Scientist: A phenylalanine on a loop stands out at this site, a hydrophobic ring on a surface with many charges. The target is a DUF4160 domain-containing protein from Pseudomonadota.

The target sequence is: MPLISVFFGIVIRMWHDDHPPPHIHVEYQGFEALVDIRTGRISQGGLPRKVAAIVAEWCQVHQDELMHNWNRAQRFEPLQPIQGQIVIKLLEARYLGHCRLELLFSDGHLGVFDVGAYLAARSGPLLDELHSESYLQRFLIDAGALGWPNGLELSPMRLYELCEAREAA

The starting design, an 83-residue minibinder, is: QEPPNRFKLTPEEREEYERLMAAPESFLEALDRLDEMEERSEDSEALERIMREMIRAFMEWQGRAMNEFIRRVEERREAARRQ

Predicted complex (target, then binder):
């Protein structure tokens, strides 16, 4: 299920070819809800009151973008990320060994990207070079995205979805 | 020579980033307080309007502040690449 936005620790996703009326899937600290795009109201599940208010205001501000994504989702077209209060970009990256990277995102999320697991599920000429651990360590951050010299680039929103969260201290 | 700071924030950037990121937590605490007042108030419509205004204002402010911070980090990294 594509990730389309993250803000205040609230994760917004949209399912391709989902049943009307137009809605988003919202996750917050174990709460789950469906929220109607047009009204901003919860149609199924639940959220803490403050979180529901934040999501409702966010829906109102981005209603056109959300409806555009809904229409794309009905056609199985790629969804466009929608900005929360912070543009999600990669701020720091550190090699942990064993083909794993620690990533700090602009919203404060600290996650672990398992490049090995990513490669196991995918193939392609740009990915082949990352099977070399020495080449994998040549990552860089360019315009907030994770990249490698061969031109491979992974967007910050995609990385956000792929990362395993660090255990909270 | 040590690698460029392409992977890490400088100590000064880290401090500024941490100040920016403390604001969301403080804001959520303010919303909790407003929620408590609304439960005790007979004028819940006014408090709800204030909550919506606070949320919209905070979202606009932090978005601009964080984007400006990110731009400065990217400018530093680009400048370092030219040397």
């Amino acid at each position: 299920m594509p990730l389309i936005s993250v803000f205040f620790g609230i994760v917004i996703r949209m399912w391709h070819d989902d049943h009307p009326p137009p809605h988003i899937h919202v996750e917050y600290q174990g709460f789950e809800a469906l929220v109607d795009i047009r009204t901003g109201r919860i149609s199924q599940g639940g959220l803490p009151r403050k979180v529901a208010a934040i999501v409702a205001e966010w829906c109102q501000v981005h209603q056109d973008e959300l409806m555009h994504n809904w229409n794309r989702a009905q056609r199985f077209e790629p969804l466009q990320p929608i900005q929360g209060q912070i543009v999600i970009k990669l701020l720091e990256a550190r090699y942990l060994g064993h083909c794993r990277l620690e990533l700090l995102f602009s919203d404060g999320h600290l996650g672990v990207f398992d490049v090995g697991a990513y490669l196991a599920a995918r193939s392609g000429p740009l990915l082949d070079e990352l099977h070399s651990e020495s080449y994998l360590q040549r990552f860089l951050i360019d315009a907030g995205a994770l990249g490698w010299p061969n031109g491979l680039e992974l967007s910050p929103m995609r990385l956000y979805e792929l990362c395993e969260a660090r255990e909270a201290a | 020579q040590e690698p460029p700071n392409r992977f890490k924030l400088t100590p000064e950037e880290r401090e500024e980033y941490e100040r920016l990121m403390a604001a969301p937590e403080s804001f959520l605490e303010a919303l909790d307080r407003l929620d408590e007042m609304e439960e005790r108030s007979e004028d819940s419509e006014a408090l709800e309007r204030i909550m919506r205004e606070m949320i919209r204002a905070f979202m606009e402010w932090q978005g601009r502040a964080m984007n400006e911070f990110i731009r400065r980090v990217e400018e530093r990294r680009e400048a370092a690449r030219r040397q």

Colleague: All the structures and binding outcomes we discuss are computed, not measured. Each mutant is compared with the parent sequence, meaning the best design so far.

Scientist: What does Leu9Tyr do in the binder's N-terminal loop?

Colleague: It ranks lower. Leu9 rests against target Glu92 and hydrogen-bonds to it through its own backbone. The mutant cannot be placed reliably, so poor room for the ring is only a guess.

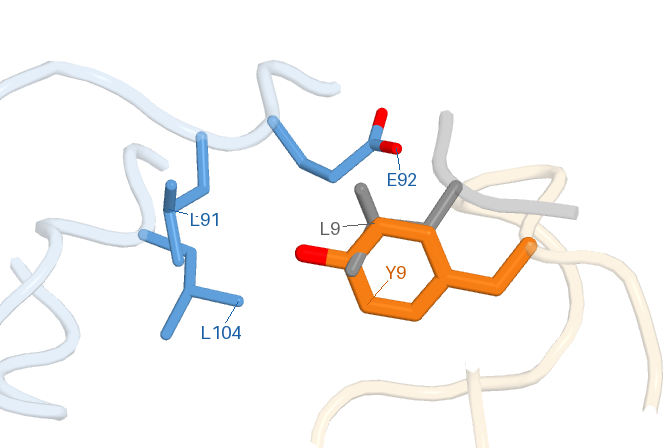
Leu9Tyr beside target Leu91, Glu92 and Leu104, with the old side chain gray, the new one orange and target residues blue. Dashes in these pictures mark polar contacts in a single prediction; some don't hold up in repeat predictions, and the text doesn't count them.

Scientist: And Leu9Asn+Arg56Asn?

Colleague: That scores far below the parent sequence, again with an uncertain pose. Binder Arg56, in helix 2, normally forms a salt bridge with target Glu57 and a hydrogen bond with Gln60. Neutral asparagine cannot keep that charge pair, but either replacement could be responsible.

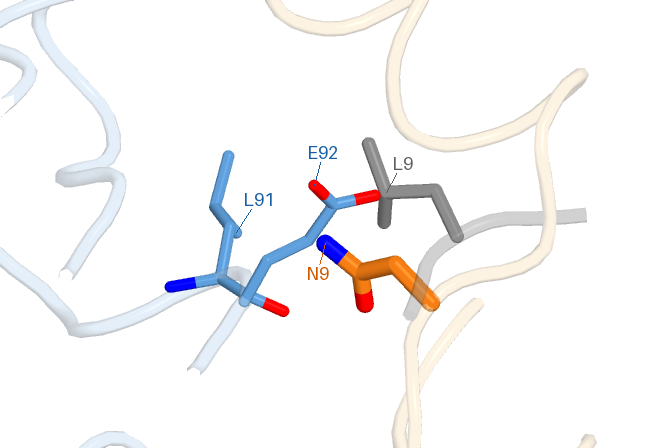
Leu9Asn overlaid on the parent's pose, with target Leu91 and Glu92.

Scientist: What about Tyr17Met+Met21Arg in helix 1?

Colleague: It ranks about level, so the parent sequence stays. Tyr17 lies against target Leu91 and Ser106 and hydrogen-bonds to the backbone of Phe105 and Gly108, whereas methionine only grazes Leu91 and Leu104. Arg21 keeps the contact with target Asp107, where its positive charge may compensate.

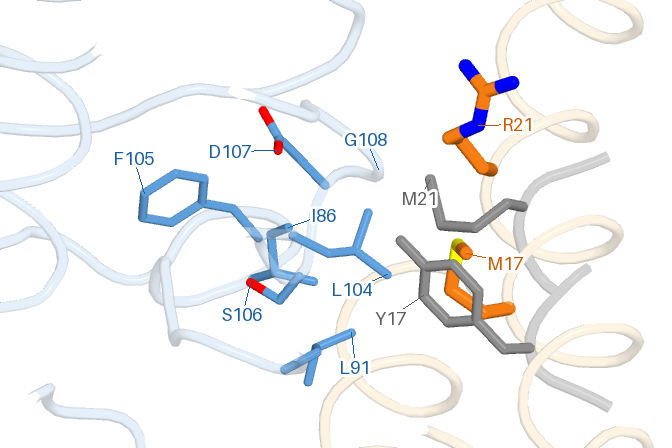
Tyr17Met+Met21Arg with target Leu91 and the stretch from Leu104 to Gly108.

Scientist: How does Leu9Thr+Met66Asn fare?

Colleague: It is predicted to bind far worse. Leu9 meets target Glu92, and Met66, in helix 2, meets target Ile86. Smaller polar side chains plausibly weaken these contacts, though there is no dependable pose to check.

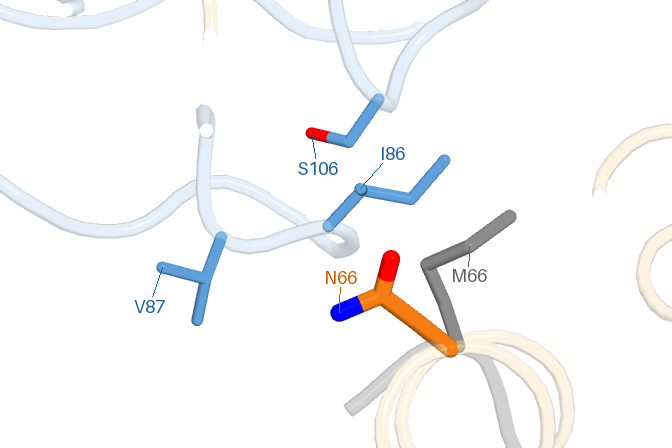
Met66Asn overlaid on the parent's pose, with target Ile86, Val87 and Ser106.

Scientist: What happens with Phe7Val in the binder's loop?

Colleague: It scores far above the parent sequence and takes its place. Valine keeps the backbone hydrogen bond with target Ala93 and the contact with Phe139, while trading Leu140 for Ile141. Binder Asn5 gains a backbone pairing with target Tyr95, and binder Arg6 settles against target Arg94 despite their like charges. Valine favors extended backbones, which may help the loop lie along the target's strand.

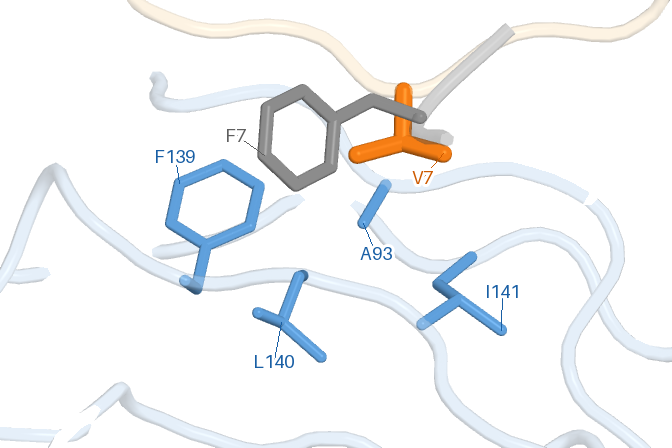
Phe7Val with target Ala93, Phe139, Leu140 and Ile141.

Scientist: And Asn5Gly+Glu39Asp?

Colleague: The ranking hardly moves. In the loop, glycine loses asparagine's contacts with target Phe139 but bonds to Tyr95 and Gln137 backbone to backbone, which needs no side chain. Asp39, in helix 1, merely brushes target Arg49.

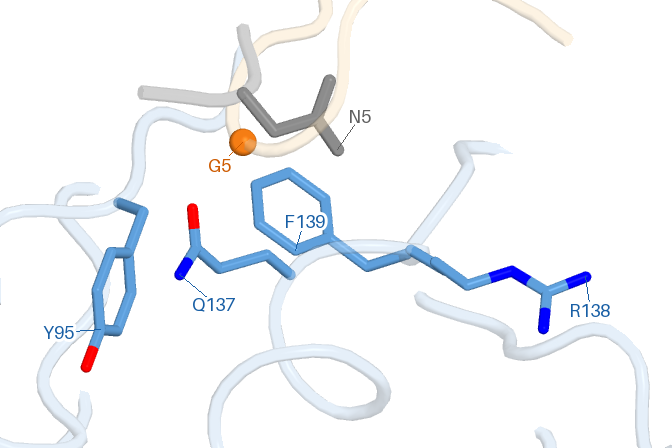
Asn5Gly with target Tyr95, Gln137, Arg138 and Phe139.

Scientist: What about Glu39Asp alone?

Colleague: It also scores about the same, and neither mutant is kept. Neither acid holds a lasting target contact here, so the shortening probably has little to disturb.

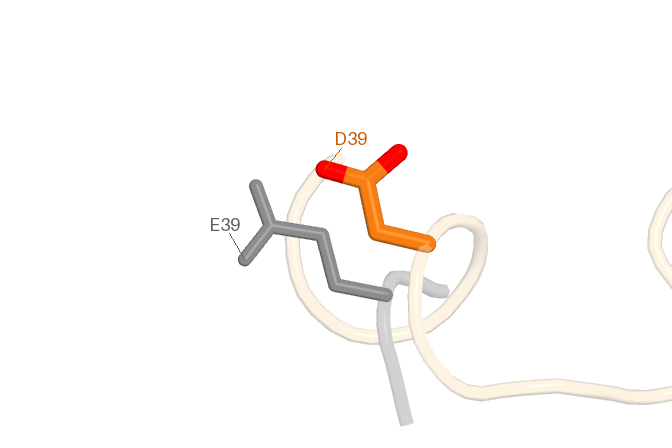
Glu39Asp, with no target residue near enough to draw.

Scientist: How does Tyr17His+Gln62Tyr compare?

Colleague: It ranks higher and becomes the parent sequence. His17 stays against target Leu91, and the hydrogen bond moves from the backbone of Gly108 to that of Ser106. In helix 2, Gln62 only skims target Phe8 and Ile86, while Tyr62 sits against both. An aromatic ring suits that hydrophobic patch, though neither replacement can be credited alone.

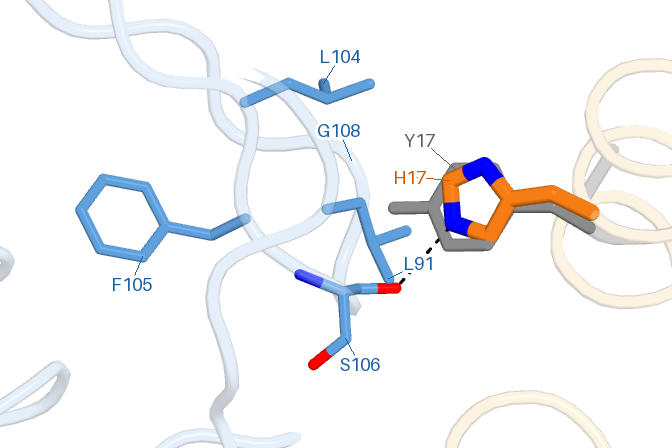
Tyr17His with target Leu91, Leu104, Phe105, Ser106 and Gly108.

Scientist: What comes of Leu9Tyr+Phe69Trp?

Colleague: It ranks far lower. Tyr9 hydrogen-bonds to the backbone of target Leu91 but gives up leucine's fit against Leu91 and Glu92. The loop's backbone bonds to target Ala93 and Tyr95 disappear too. In helix 2, Trp69 touches target Leu91 as phenylalanine does. That suggests the loop is the trouble, consistent with Leu9Tyr alone, although tryptophan may contribute.

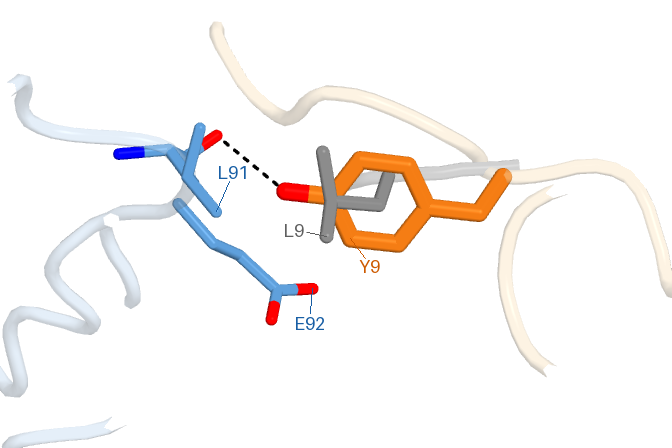
Leu9Tyr with target Leu91 and Glu92.

Scientist: And Lys8Ala+Arg81Glu?

Colleague: Predicted binding is about unchanged, and the parent sequence stays. Loop position 8 makes only glancing contact with target Glu92 either way. Arg81, in helix 2, just reaches target Ile141 and Asp142, and glutamate loses that touch. Both side chains seem peripheral.

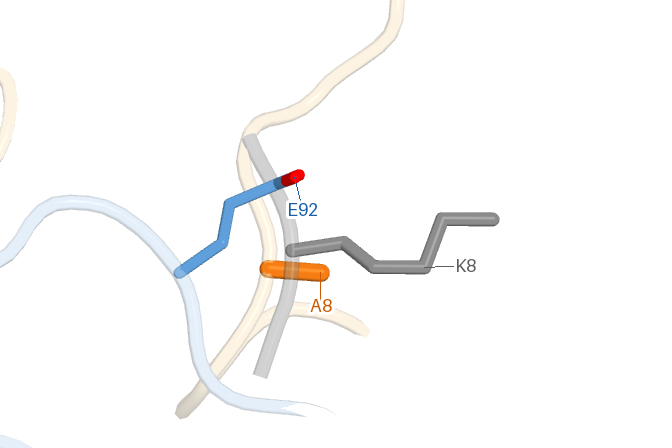
Lys8Ala with target Glu92.

Scientist: What does Asp35Ser+Glu38Ile do in helix 1?

Colleague: It is predicted to bind better, and both replacements carry forward. The acids each form a salt bridge with target Arg49, whereas serine and isoleucine simply lie against it. Exposed salt bridges often gain little over contact with water, and arginine offers a hydrocarbon stem to cover, which may explain the result. Binder Met59 also shifts from target Trp58 to Ile86.

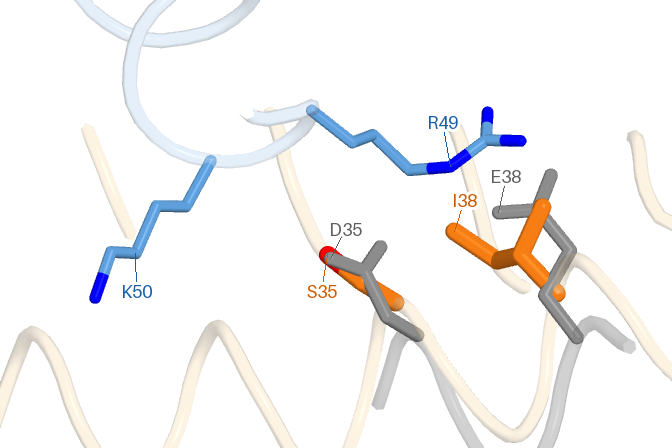
Asp35Ser+Glu38Ile with target Arg49 and Lys50.

Scientist: How about Ser35Glu+Ile55Met?

Colleague: It scores below the new parent sequence. Glu35 only grazes target Arg49 and Lys50, and binder Ile38 and Leu31 lose their respective contacts with them. Met55, in helix 2, meets target Ala53, Ile54 and Glu57 as isoleucine does. Either longer side chain might unsettle the fit against this target helix.

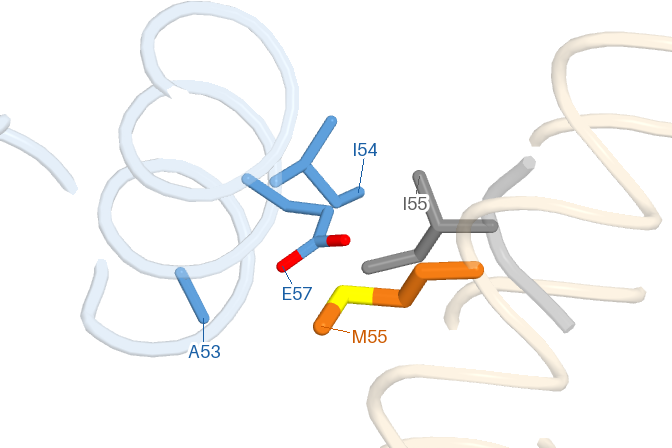
Ile55Met with target Ala53, Ile54 and Glu57.

Scientist: And Ile70Lys in helix 2?

Colleague: That mutant ranks far lower. Isoleucine leans on target Lys89. Lysine does too, also reaching target Ser106 and hydrogen-bonding to the backbone of Val87, but it probably pays for bringing like charges together. Binder Met59 and Met66 also lose touch with target Ile86 and Ser106, respectively.

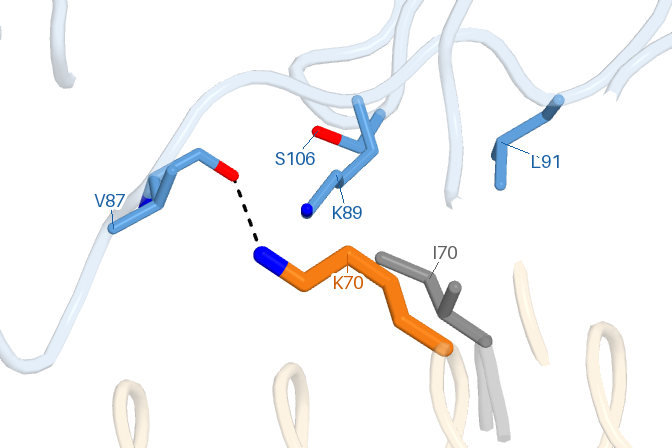
Ile70Lys with target Val87, Lys89, Leu91 and Ser106.

Scientist: What about Glu74Asn+Arg77Gln, farther along that helix?

Colleague: It is predicted to bind worse. The shorter Asn74 still touches target Ala143 but lacks glutamate's hydrogen bond to the backbone of Gly144. Gln77 keeps the bond to target Leu91's backbone and adds contact with Ile141. The missing bond may matter, as may binder Val7 parting from target Phe139.

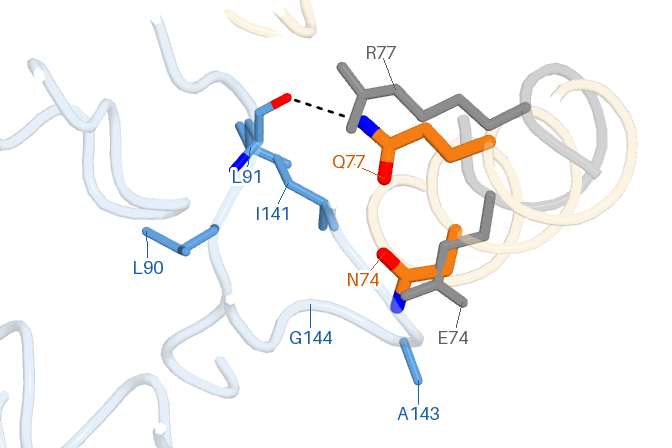
Glu74Asn+Arg77Gln with target Leu90, Leu91, Ile141, Ala143 and Gly144.

Scientist: How does Lys8Arg+Glu39Gln fare?

Colleague: It roughly ties with the parent sequence and is not kept. Arg8 adds a salt bridge with target Glu92 but approaches the positive Arg94, and binder Asn5 loses its pairing with target Tyr95, so the effects may cancel. Position 39 remains at the fringe of target Arg49.

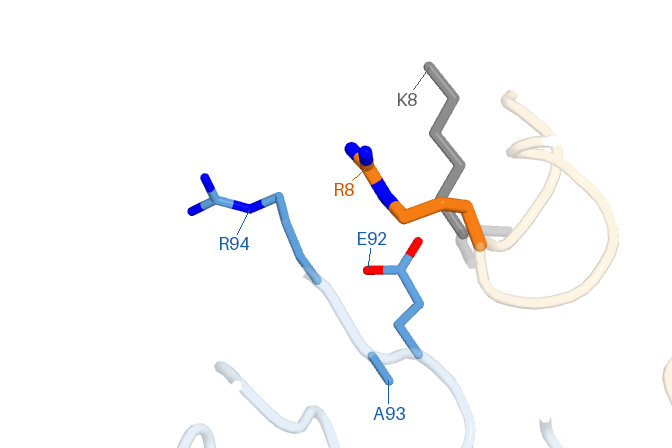
Lys8Arg with target Glu92, Ala93 and Arg94.

Scientist: And Lys8Gln+Leu31Phe?

Colleague: It scores below the parent sequence. Gln8 keeps the contact with target Glu92. In helix 1, Phe31 stays on target Lys50 but exchanges Ile54 for Ala53. Binder Ser35 and Ile38 come away from target Arg49, and binder Met51 from target Ala53. The ring may be too bulky, though no mutant isolates it.

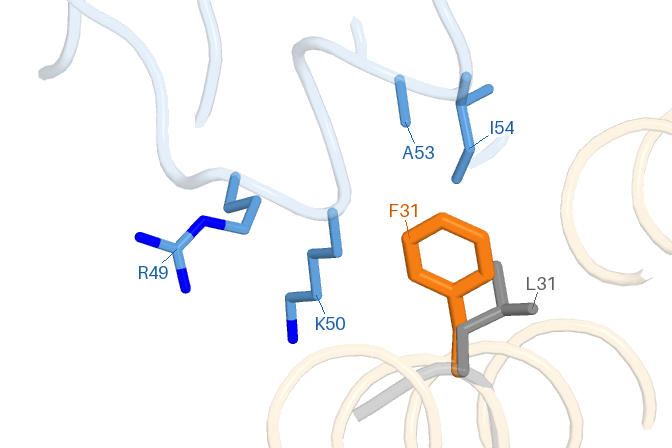
Leu31Phe with target Arg49, Lys50, Ala53 and Ile54.

Scientist: Which design is best overall?

Colleague: The one carrying Phe7Val+Tyr17His+Asp35Ser+Glu38Ile+Gln62Tyr. It ranks far higher than the start, and its interface is predicted with confidence.

Its sequence is: QEPPNRVKLTPEEREEHERLMAAPESFLEALDRLSEMIERSEDSEALERIMREMIRAFMEWYGRAMNEFIRRVEERREAARRQ

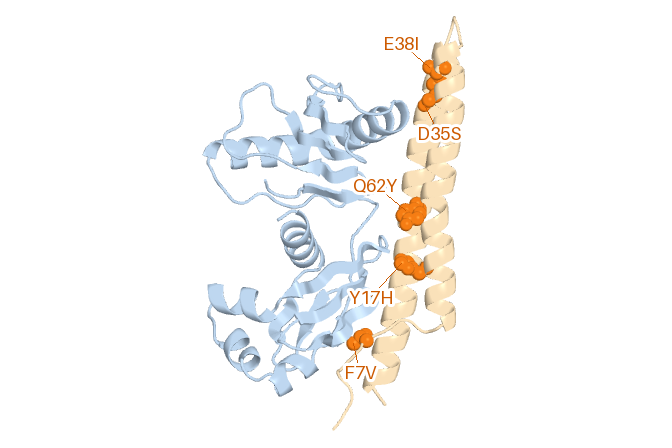
The final complex, with the target pale blue, the binder pale orange and side chains that differ from the start as orange spheres.

Scientist: So what does this target want from a binder?

Colleague: The predictions favor a binder loop that pairs with the backbone of target Ala93 and Tyr95, with valine at position 7 and leucine at 9. In helix 1, they favor Leu31 against target Lys50 and Ile54, and neutral Ser35 with Ile38 against target Arg49. His17 and Tyr62 are favored as a pair, with the tyrosine covering target Phe8 and Ile86. Helix 2 does best keeping Ile55 and Arg56 by target Glu57, Ile70 on target Lys89, and the long, polar Glu74 and Arg77 reaching the target's backbone.

Binder positions 8, 39 and 81 tolerate the replacements tried. The predictions argue most directly against tyrosine at 9 and lysine at 70. On evidence from paired replacements only, they also discourage small polar residues at 9 and extra bulk facing the target helix that carries Arg49 and Ile54.